The face of the target used here sets a mixed chemical problem. Aromatic and greasy side chains (W55, W61, L64, L71, W85, F92, F96) lie beside acids (D63, D67) and bases (K65, R69), so a binder has to cover oily surface and still satisfy charge. The target is a STAS/SEC14 domain-containing protein from Lewinella.

Target sequence: MVHITEEPGTNILYTTAVGELDHDDYDRLLPVAQKIIQREGDIRWYFEMEDFDGWTAGTAWRDLKFDVRHLGDFEKVAVVGQKEWMEWATAFMKPFAEDTVKYFTLEQQADAREWVRA

The binder is a 67-residue, three-helix miniprotein. Helix 1 supplies most of the contacts, and F44, F52, F57 and F61 add aromatic ones from helix 2, a loop and helix 3.

Starting binder sequence: QLSLSEKIKLYSQALSRFGLYVAFRMHKNGLSAEEAIEEIAAEFRALGDDDFDFEDFVEIFKEAQKQ

A model of the two together, with the target as the first chain:
């Protein structure tokens, strides 16, 4: 399940994934992101994972291909998830520039929203 | 021709996303990073042909982890 909110007049997309992400979720989500990029030239993306159970078959590949088709179009991406594994993700992904993508725990939601809006 | 550092900067969002898949797989299934990378890569290769050079991408990801 994915909840999608655009901030009017900006390039900011707020998404919250709950449970497992399936193809119906991506059918709704990716066109919105693509329209923002087409309209604004780039995107700021707040992506929150609540009680997250992962990606269904093929959805992670679909997600990665979107990123590769839009190289240079991501201005800021906040990834927000459960503390236990997001701290692993943060440490593991340290080599990949913090200026574009930052990882936050669910306890840090306000910090993530503030960073994406800045 | 792009250097490794230029490729990392260009692909930073995609590399971060792939790293997120790896971290979650390690957490969910108790795998090492190497095991998770190979498992996800095998799944992606099975899903189809694409203009995206996934093998080069995986190599960039692995080399970046050495930095």
């Amino acid at each position: 399940m994915v909840h999608i909110t655009e901030e009017p007049g900006t390039n900011i997309l707020y998404t919250t994934a709950v449970g497992e992400l399936d193809h119906d979720d991506y059918d709704r989500l990716l066109p919105v992101a693509q329209k923002i990029i087409q309209r604004e030239g780039d995107i700021r993306w707040y992506f929150e994972m609540e009680d997250f159970d992962g990606w269904t078959a093929g959805t992670a590949w679909r997600d990665l291909k979107f990123d590769v088709r839009h190289l240079g179009d991501f201005e800021k991406v906040a990834v927000v998830g459960q503390k236990e594994w997001m701290e692993w993700a943060t440490a593991f992904m340290k080599p990949f520039a913090e200026d574009t993508v930052k990882y936050f725990t669910l306890e840090q939601q306000a910090d993530a929203r503030e960073w994406v809006r800045a | 021709q792009l250097s490794l550092s230029e490729k990392i900067k260009l692909y930073s969002q995609a590399l971060s996303r792939f790293g997120l898949y790896v971290a979650f797989r390690m957490h969910k299934n108790g795998l090492s990073a190497e095991e998770a990378i190979e498992e996800i890569a095998a799944e992606f290769r099975a899903l189809g042909d694409d203009d995206f050079d996934f093998e080069d991408f995986v190599e960039i990801f692995k080399e970046a982890q050495k930095q």

The structures are models and the outcomes are computed interface predictions, not measured affinities; whether any design really binds is unknown. "The template" means the best design so far, and each mutant is compared with it.

## Mutant 1: A14→K

Problem: A14 sits in helix 1 and only grazes the target's L64, D67 and V68. Is it true, as my colleague thinks, that the A14→K mutant is predicted to bind more poorly than the template?

Solution: Yes, your colleague is right, and the predicted loss is large. The template stays as it is. K14 lies against L64 and V68, while the binder's L10 and Y11 lose L71 and Q13 loses its contact with D67. A likely reason is that a long, charged chain is a poor match for this greasy patch, even with D67 nearby.

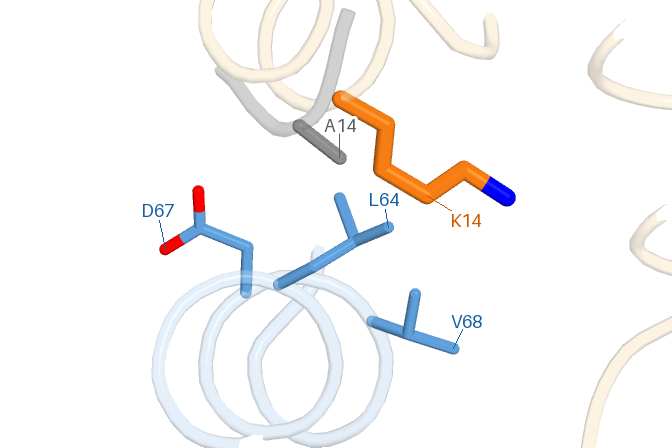
Close-up of A14→K, with the old side chain in gray, the new one in orange and target residues L64, D67 and V68 in blue. Throughout, dashed lines are the polar contacts of just the one model drawn; the discussion ignores those that don't recur across predictions.

## Mutant 2: A14→P

Problem: The same alanine, with the same slight contacts to L64, D67 and V68, is now replaced by proline. What is the expected binding outcome of A14→P?

Solution: Probably improved binding. P14 joins the template. It rests against D67, V68 and L71, and the neighboring Q13 gains a hydrogen bond to D67. Proline is often risky inside a helix, but here its compact, nonpolar ring probably suits V68 and L71.

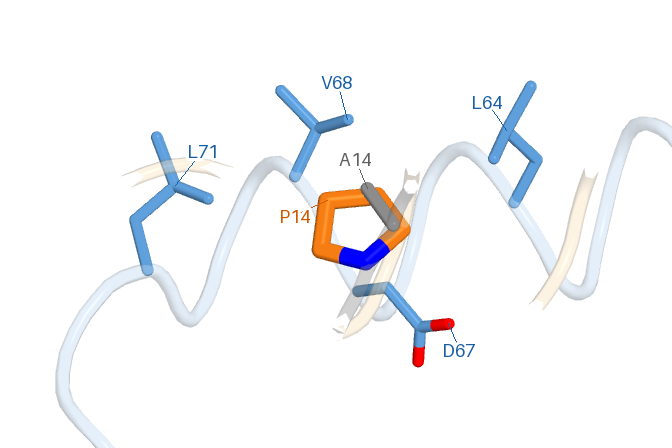
Close-up of A14→P, with target residues L64, D67, V68 and L71.

## Mutant 3: R17→Y

Problem: R17, in helix 1, forms salt bridges with the target's D63 and D67. Does R17→Y improve complementarity at the interface with the target?

Solution: No, predicted binding is about unchanged, and the template keeps R17. Y17 gives up both salt bridges but touches W55, A60, D63 and L64, and its side chain hydrogen-bonds to W55 and to the backbone of A60. The new aromatic and polar contacts plausibly offset the lost charge pairing.

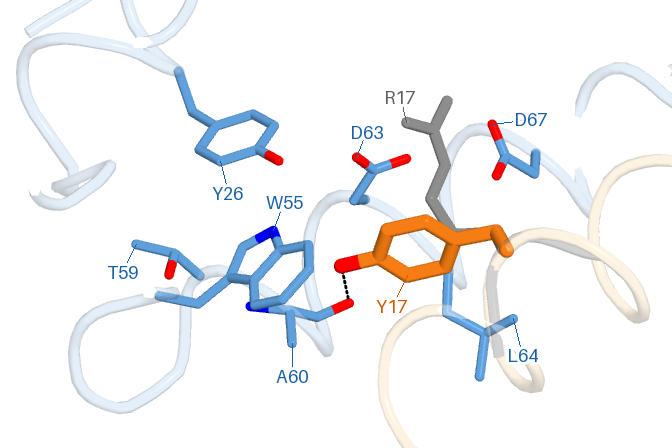
Close-up of R17→Y, with target residues Y26, W55, T59, A60, D63, L64 and D67.

## Mutant 4: Y21→N

Problem: Y21, in helix 1, lies against the target's W55, A60 and D63, with side-chain hydrogen bonds to D63 and to the backbone of A60. Is it true, as my colleague thinks, that the Y21→N mutant is predicted to bind more poorly than the template?

Solution: Yes, your colleague is right; the mutant is set aside. N21 reaches only W55. Elsewhere, Q13 and R17 lose their polar links to D67, although S12 and D49 gain hydrogen bonds. The small amide probably cannot replace the tyrosine's aromatic surface.

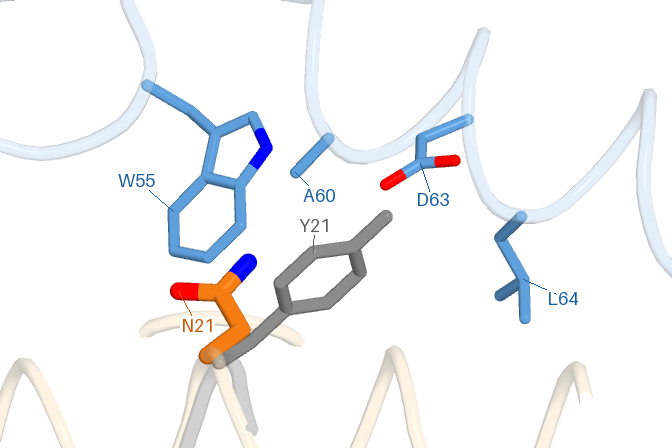
Close-up of Y21→N, with target residues W55, A60, D63 and L64.

## Mutant 5: Y21→H/H27→E/D50→E

Problem: Three edits arrive together. Y21 contacts W55, A60 and D63 as before; H27, near the end of helix 1, lies against W85 and W88; D50, in a loop, forms a salt bridge with K65. What is the expected binding outcome of Y21→H/H27→E/D50→E?

Solution: Probably diminished binding, so the template is unchanged. H21 keeps W55, A60 and a hydrogen bond to D63 but loses the one to the backbone of A60. E27 loses W88, and E50 has no steady contact, though D49 picks up the salt bridge to K65. The shrunken contacts fit the result, but the edits cannot be judged separately.

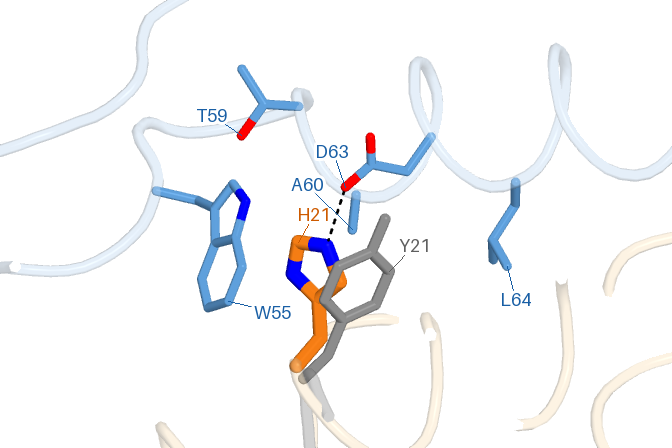
Close-up of Y21→H, with target residues W55, T59, A60, D63 and L64.

## Mutant 6: I8→M

Problem: I8, early in helix 1, makes only slight contact with the target's P95 and E98. Does I8→M improve complementarity at the interface with the target?

Solution: No, predicted binding is about unchanged, and I8 stays in the template. M8 settles against P95, and the loop residues D49 and D51 gain salt bridges to K65 and R69. Trading one nonpolar side chain for another at a lightly used spot probably matters little.

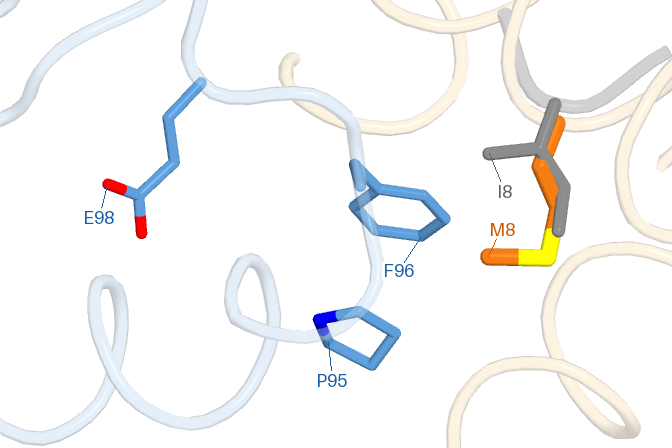
Close-up of I8→M, with target residues P95, F96 and E98.

## Mutant 7: S16→R

Problem: S16, in helix 1, touches the target's V101 and hydrogen-bonds to Y103. Is it true, as my colleague thinks, that the S16→R mutant is predicted to bind more poorly than the template?

Solution: No, predicted binding is comparable; the template keeps S16. R16 covers F96 and V101 and hydrogen-bonds to T100 and to the backbone of A97. Meanwhile Q13 loses its hydrogen bond to D67 and its contact with V77. The gains and losses may simply cancel.

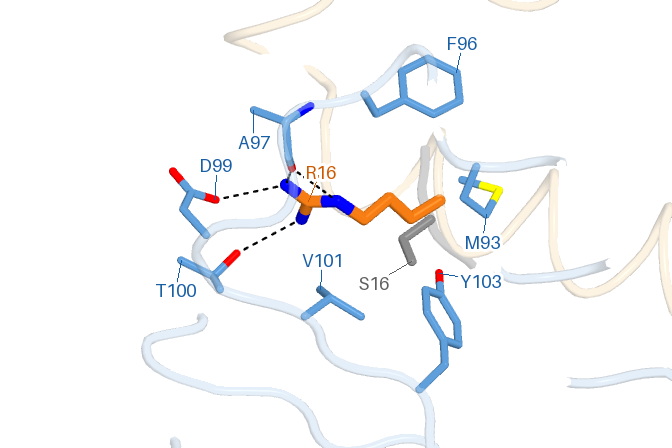
Close-up of S16→R, with target residues M93, F96, A97, D99, T100, V101 and Y103.

## Mutant 8: L15→V

Problem: L15, in helix 1, lies against the target's F96. What is the expected binding outcome of L15→V?

Solution: Probably unchanged binding, so L15 remains. V15 still meets F96. D49 gains a salt bridge to K65, while A23 loses W85. Both side chains are nonpolar, and the slightly smaller one seems to serve F96 about as well.

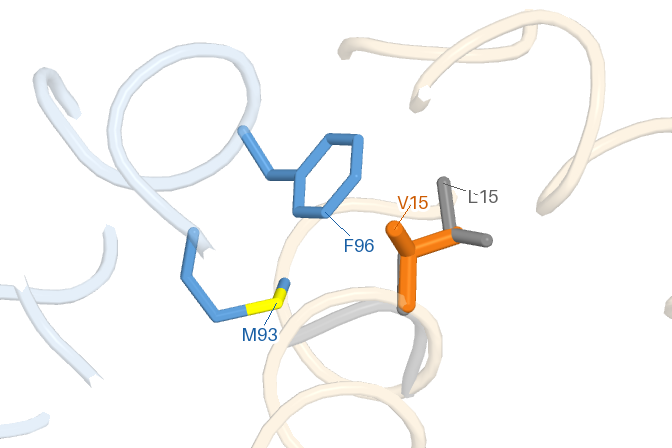
Close-up of L15→V, with target residues M93 and F96.

## Mutant 9: F44→I

Problem: F44, in helix 2, spans the target's A60, W61 and L64. Does F44→I improve complementarity at the interface with the target?

Solution: No, predicted binding worsens, and F44 stays. I44 keeps only W61. D49 gains a salt bridge to K65 and contacts with W61, yet Q13 loses its hydrogen bond to D67. Isoleucine is greasy too, so the likely shortfall is the broad aromatic surface that reaches A60 and L64.

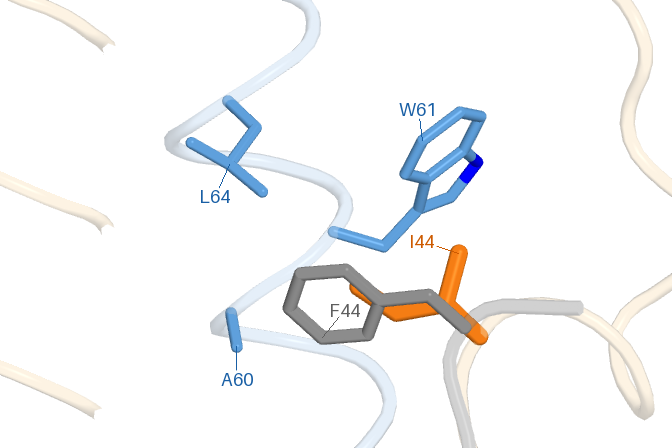
Close-up of F44→I, with target residues A60, W61 and L64.

## Mutant 10: Q13→Y

Problem: Q13, in helix 1, hydrogen-bonds to the target's D67 and touches F74 and V77. Is it true, as my colleague thinks, that the Q13→Y mutant is predicted to bind more poorly than the template?

Solution: No, it is predicted to bind more strongly, and Y13 enters the template beside P14. The hydrogen bond to D67 disappears, but Y13 lies against D67, F74, V77 and V101. The larger aromatic ring probably covers this mostly nonpolar patch better than the amide does.

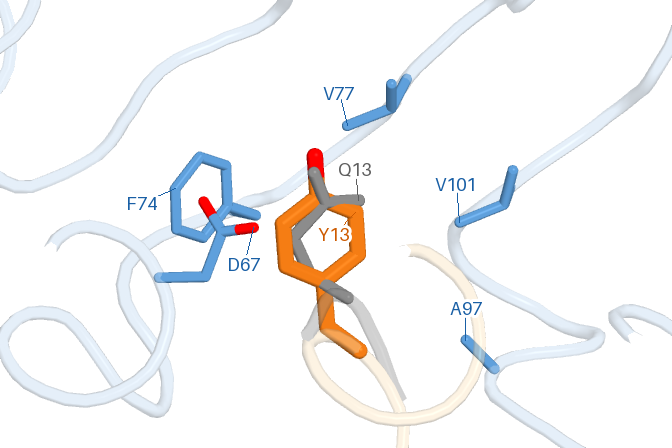
Close-up of Q13→Y, with target residues D67, F74, V77, A97 and V101.

## Mutant 11: F18→I/F24→E/F52→Y

Problem: Three binder phenylalanines change at once. F18 makes slight contact with the target's L64; F24 lies among F52, D53, G54, W55 and W85 of the target; the binder's own F52, in a loop, covers W61, L64 and V68. What is the expected binding outcome of F18→I/F24→E/F52→Y?

Solution: Probably diminished binding; the template keeps all three phenylalanines. I18 settles on L64, and E24 retains most of its contacts and hydrogen-bonds to the backbone of G54. Y52, however, keeps only V68, and F57 loses L64. The lost greasy contact may be the cause, but no single edit can be blamed.

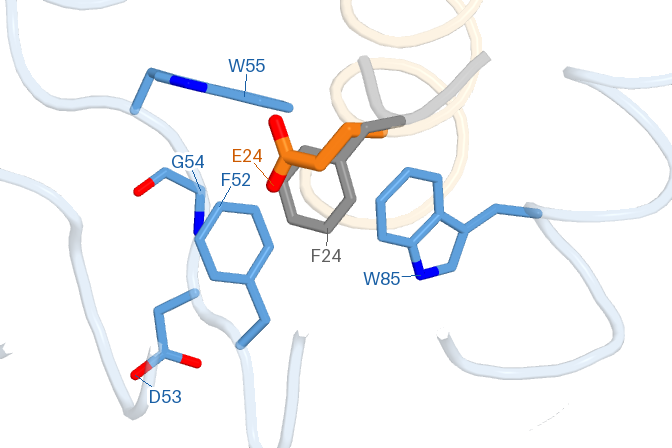
Close-up of F24→E, with target residues F52, D53, G54, W55 and W85.

## Mutant 12: R17→K

Problem: In the current template, R17 forms salt bridges with the target's D63 and D67. Does R17→K, which preserves the positive charge, improve complementarity at the interface with the target?

Solution: No, predicted binding worsens, and R17 stays. K17 keeps both salt bridges and even lies against D63, so the contacts at this position do not explain the drop. Losses appear elsewhere: D51 no longer pairs with R69, and F61 leaves F92.

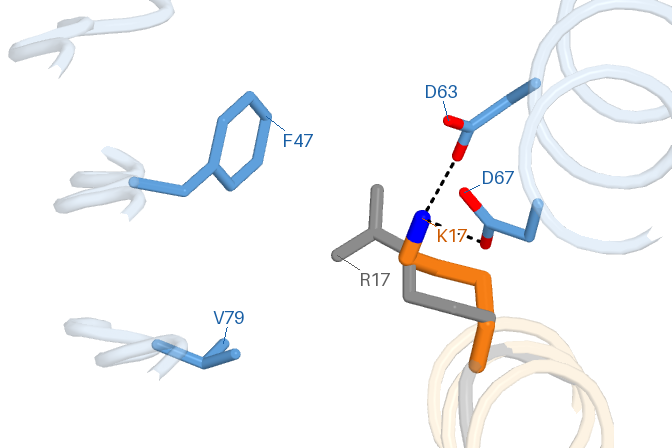
Close-up of R17→K, with target residues F47, D63, D67 and V79.

## Mutant 13: I8→V/Y21→F/F61→Y

Problem: I8 now meets the target's F96. Y21 covers W55, A60, D63 and L64, with side-chain hydrogen bonds to D63 and to the backbones of A60 and L64. F61, in helix 3, meets F92 and F96. Is it true, as my colleague thinks, that the I8→V/Y21→F/F61→Y mutant is predicted to bind more poorly than the template?

Solution: No, it is predicted to bind more strongly, and all three edits enter the template. V8 keeps F96. F21 loses the hydrogen bonds but keeps W55, A60 and D63. Y61 stays on F96 and hydrogen-bonds to the backbone of F92. That new polar contact may help, but the credit cannot be divided among the three.

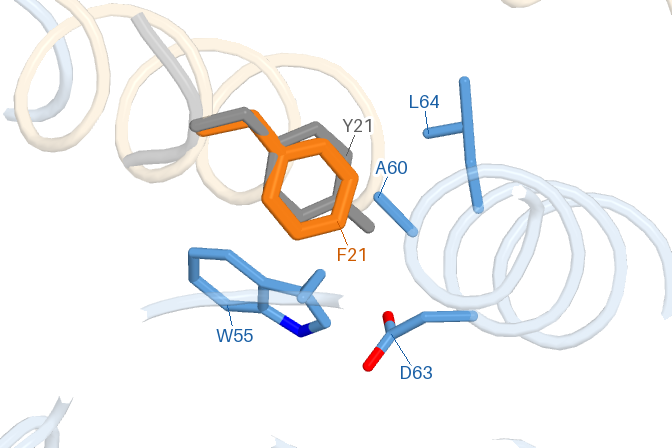
Close-up of Y21→F, with target residues W55, A60, D63 and L64.

## Mutant 14: P14→E

Problem: P14 touches the target's D67, V68 and L71. What is the expected binding outcome of P14→E?

Solution: Probably diminished binding, so P14 remains. E14 still meets D67 and V68 but loses L71, and the binder's F52 loses L64. As with lysine here, a charged chain probably suits the nonpolar surroundings poorly.

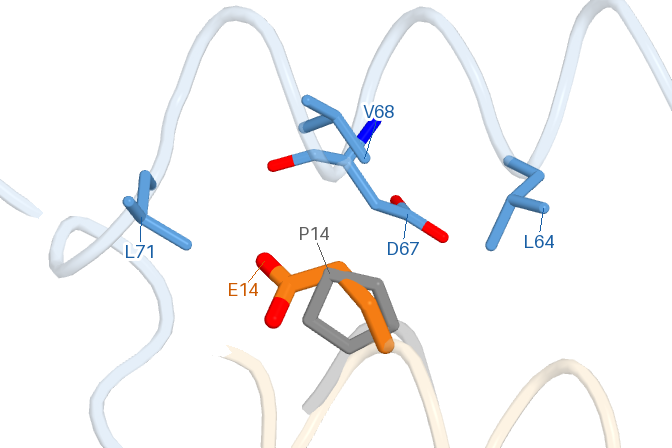
Close-up of P14→E, with target residues L64, D67, V68 and L71.

## Mutant 15: G19→L

Problem: G19, in helix 1, comes close to the target's F92 and M93 but makes little contact. Does G19→L improve complementarity at the interface with the target?

Solution: No, predicted binding worsens by a large margin, and G19 stays. L19 does gain F92, M93 and F96. However, S12 loses A97, S16 loses its hydrogen bond to Y103, and L20 loses M49. The added bulk probably crowds a close approach and disturbs its neighbors.

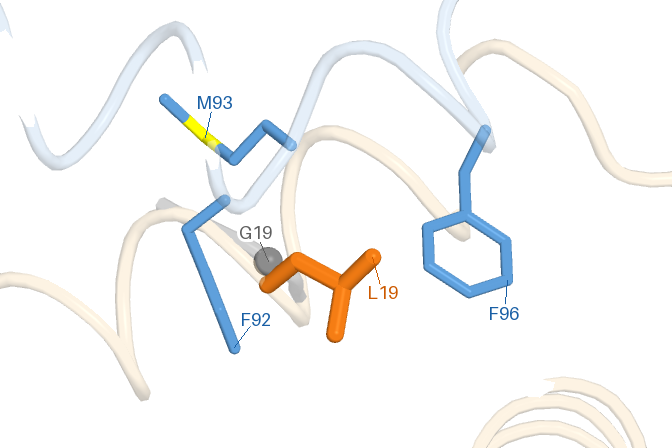
Close-up of G19→L, with target residues F92, M93 and F96.

## Mutant 16: R17→L

Problem: R17 now lies against the target's W45, F47 and D63 and keeps a salt bridge to D63. Is it true, as my colleague thinks, that the R17→L mutant is predicted to bind more poorly than the template?

Solution: Yes, your colleague is right, and the predicted loss is large. The template keeps R17. L17 touches only D63, and L20 loses V79 while F21 loses D63. Leucine can neither pair with nor hydrogen-bond to the acid, which probably leaves D63 poorly satisfied.

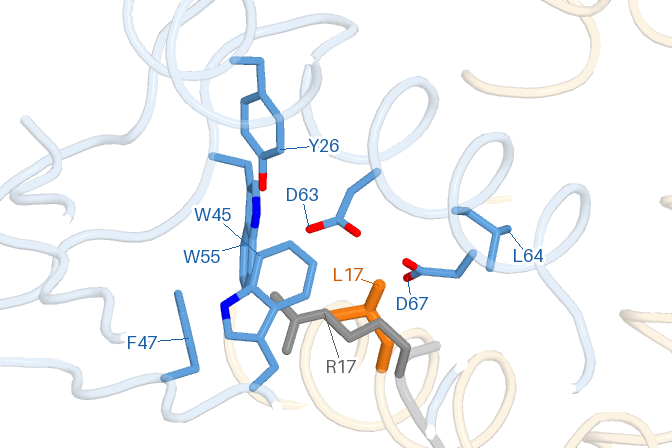
Close-up of R17→L, with target residues Y26, W45, F47, W55, D63, L64 and D67.

## What this target wants from a binder

The best design overall is mutant 13, which carries I8→V, Q13→Y, A14→P, Y21→F and F61→Y relative to the start. It is predicted to bind far better than the starting design, through a confidently modelled interface.

Final binder sequence: QLSLSEKVKLYSYPLSRFGLFVAFRMHKNGLSAEEAIEEIAAEFRALGDDDFDFEDFVEIYKEAQKQ

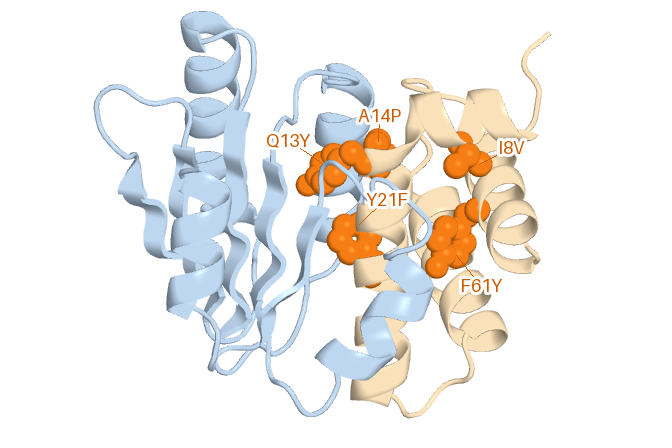
The whole final complex, with the target in pale blue, the binder in pale orange and the side chains that differ from the start as orange spheres.

The predictions favor a helix 1 that changes character along its length. Position 13 wants a large aromatic side chain over F74, V77 and V101. Position 14 wants something compact and nonpolar beside V68 and L71; both charged side chains tried there lose. Position 17 favors arginine facing D63. Tyrosine roughly matches it in an earlier template, lysine falls short for reasons the contacts do not show, and leucine fails badly. Position 19 should stay glycine, since leucine there is heavily penalized.

Position 21 appears to want an aromatic ring against W55 and A60. Asparagine loses there, while phenylalanine and histidine were tried only alongside other edits, so their own effects remain uncertain. In helix 2, position 44 favors phenylalanine over isoleucine across A60, W61 and L64. Tyrosine at position 61 comes with a gain and a hydrogen bond to the backbone of F92, but it too is unproven alone. Keeping phenylalanine at 18, 24 and 52 is the cautious choice, because changing all three together costs predicted binding.

Positions 8, 15 and 16 look more forgiving: the single edits tried there change little. The main things to avoid are charge at position 14, bulk at position 19 and a purely greasy side chain opposite D63.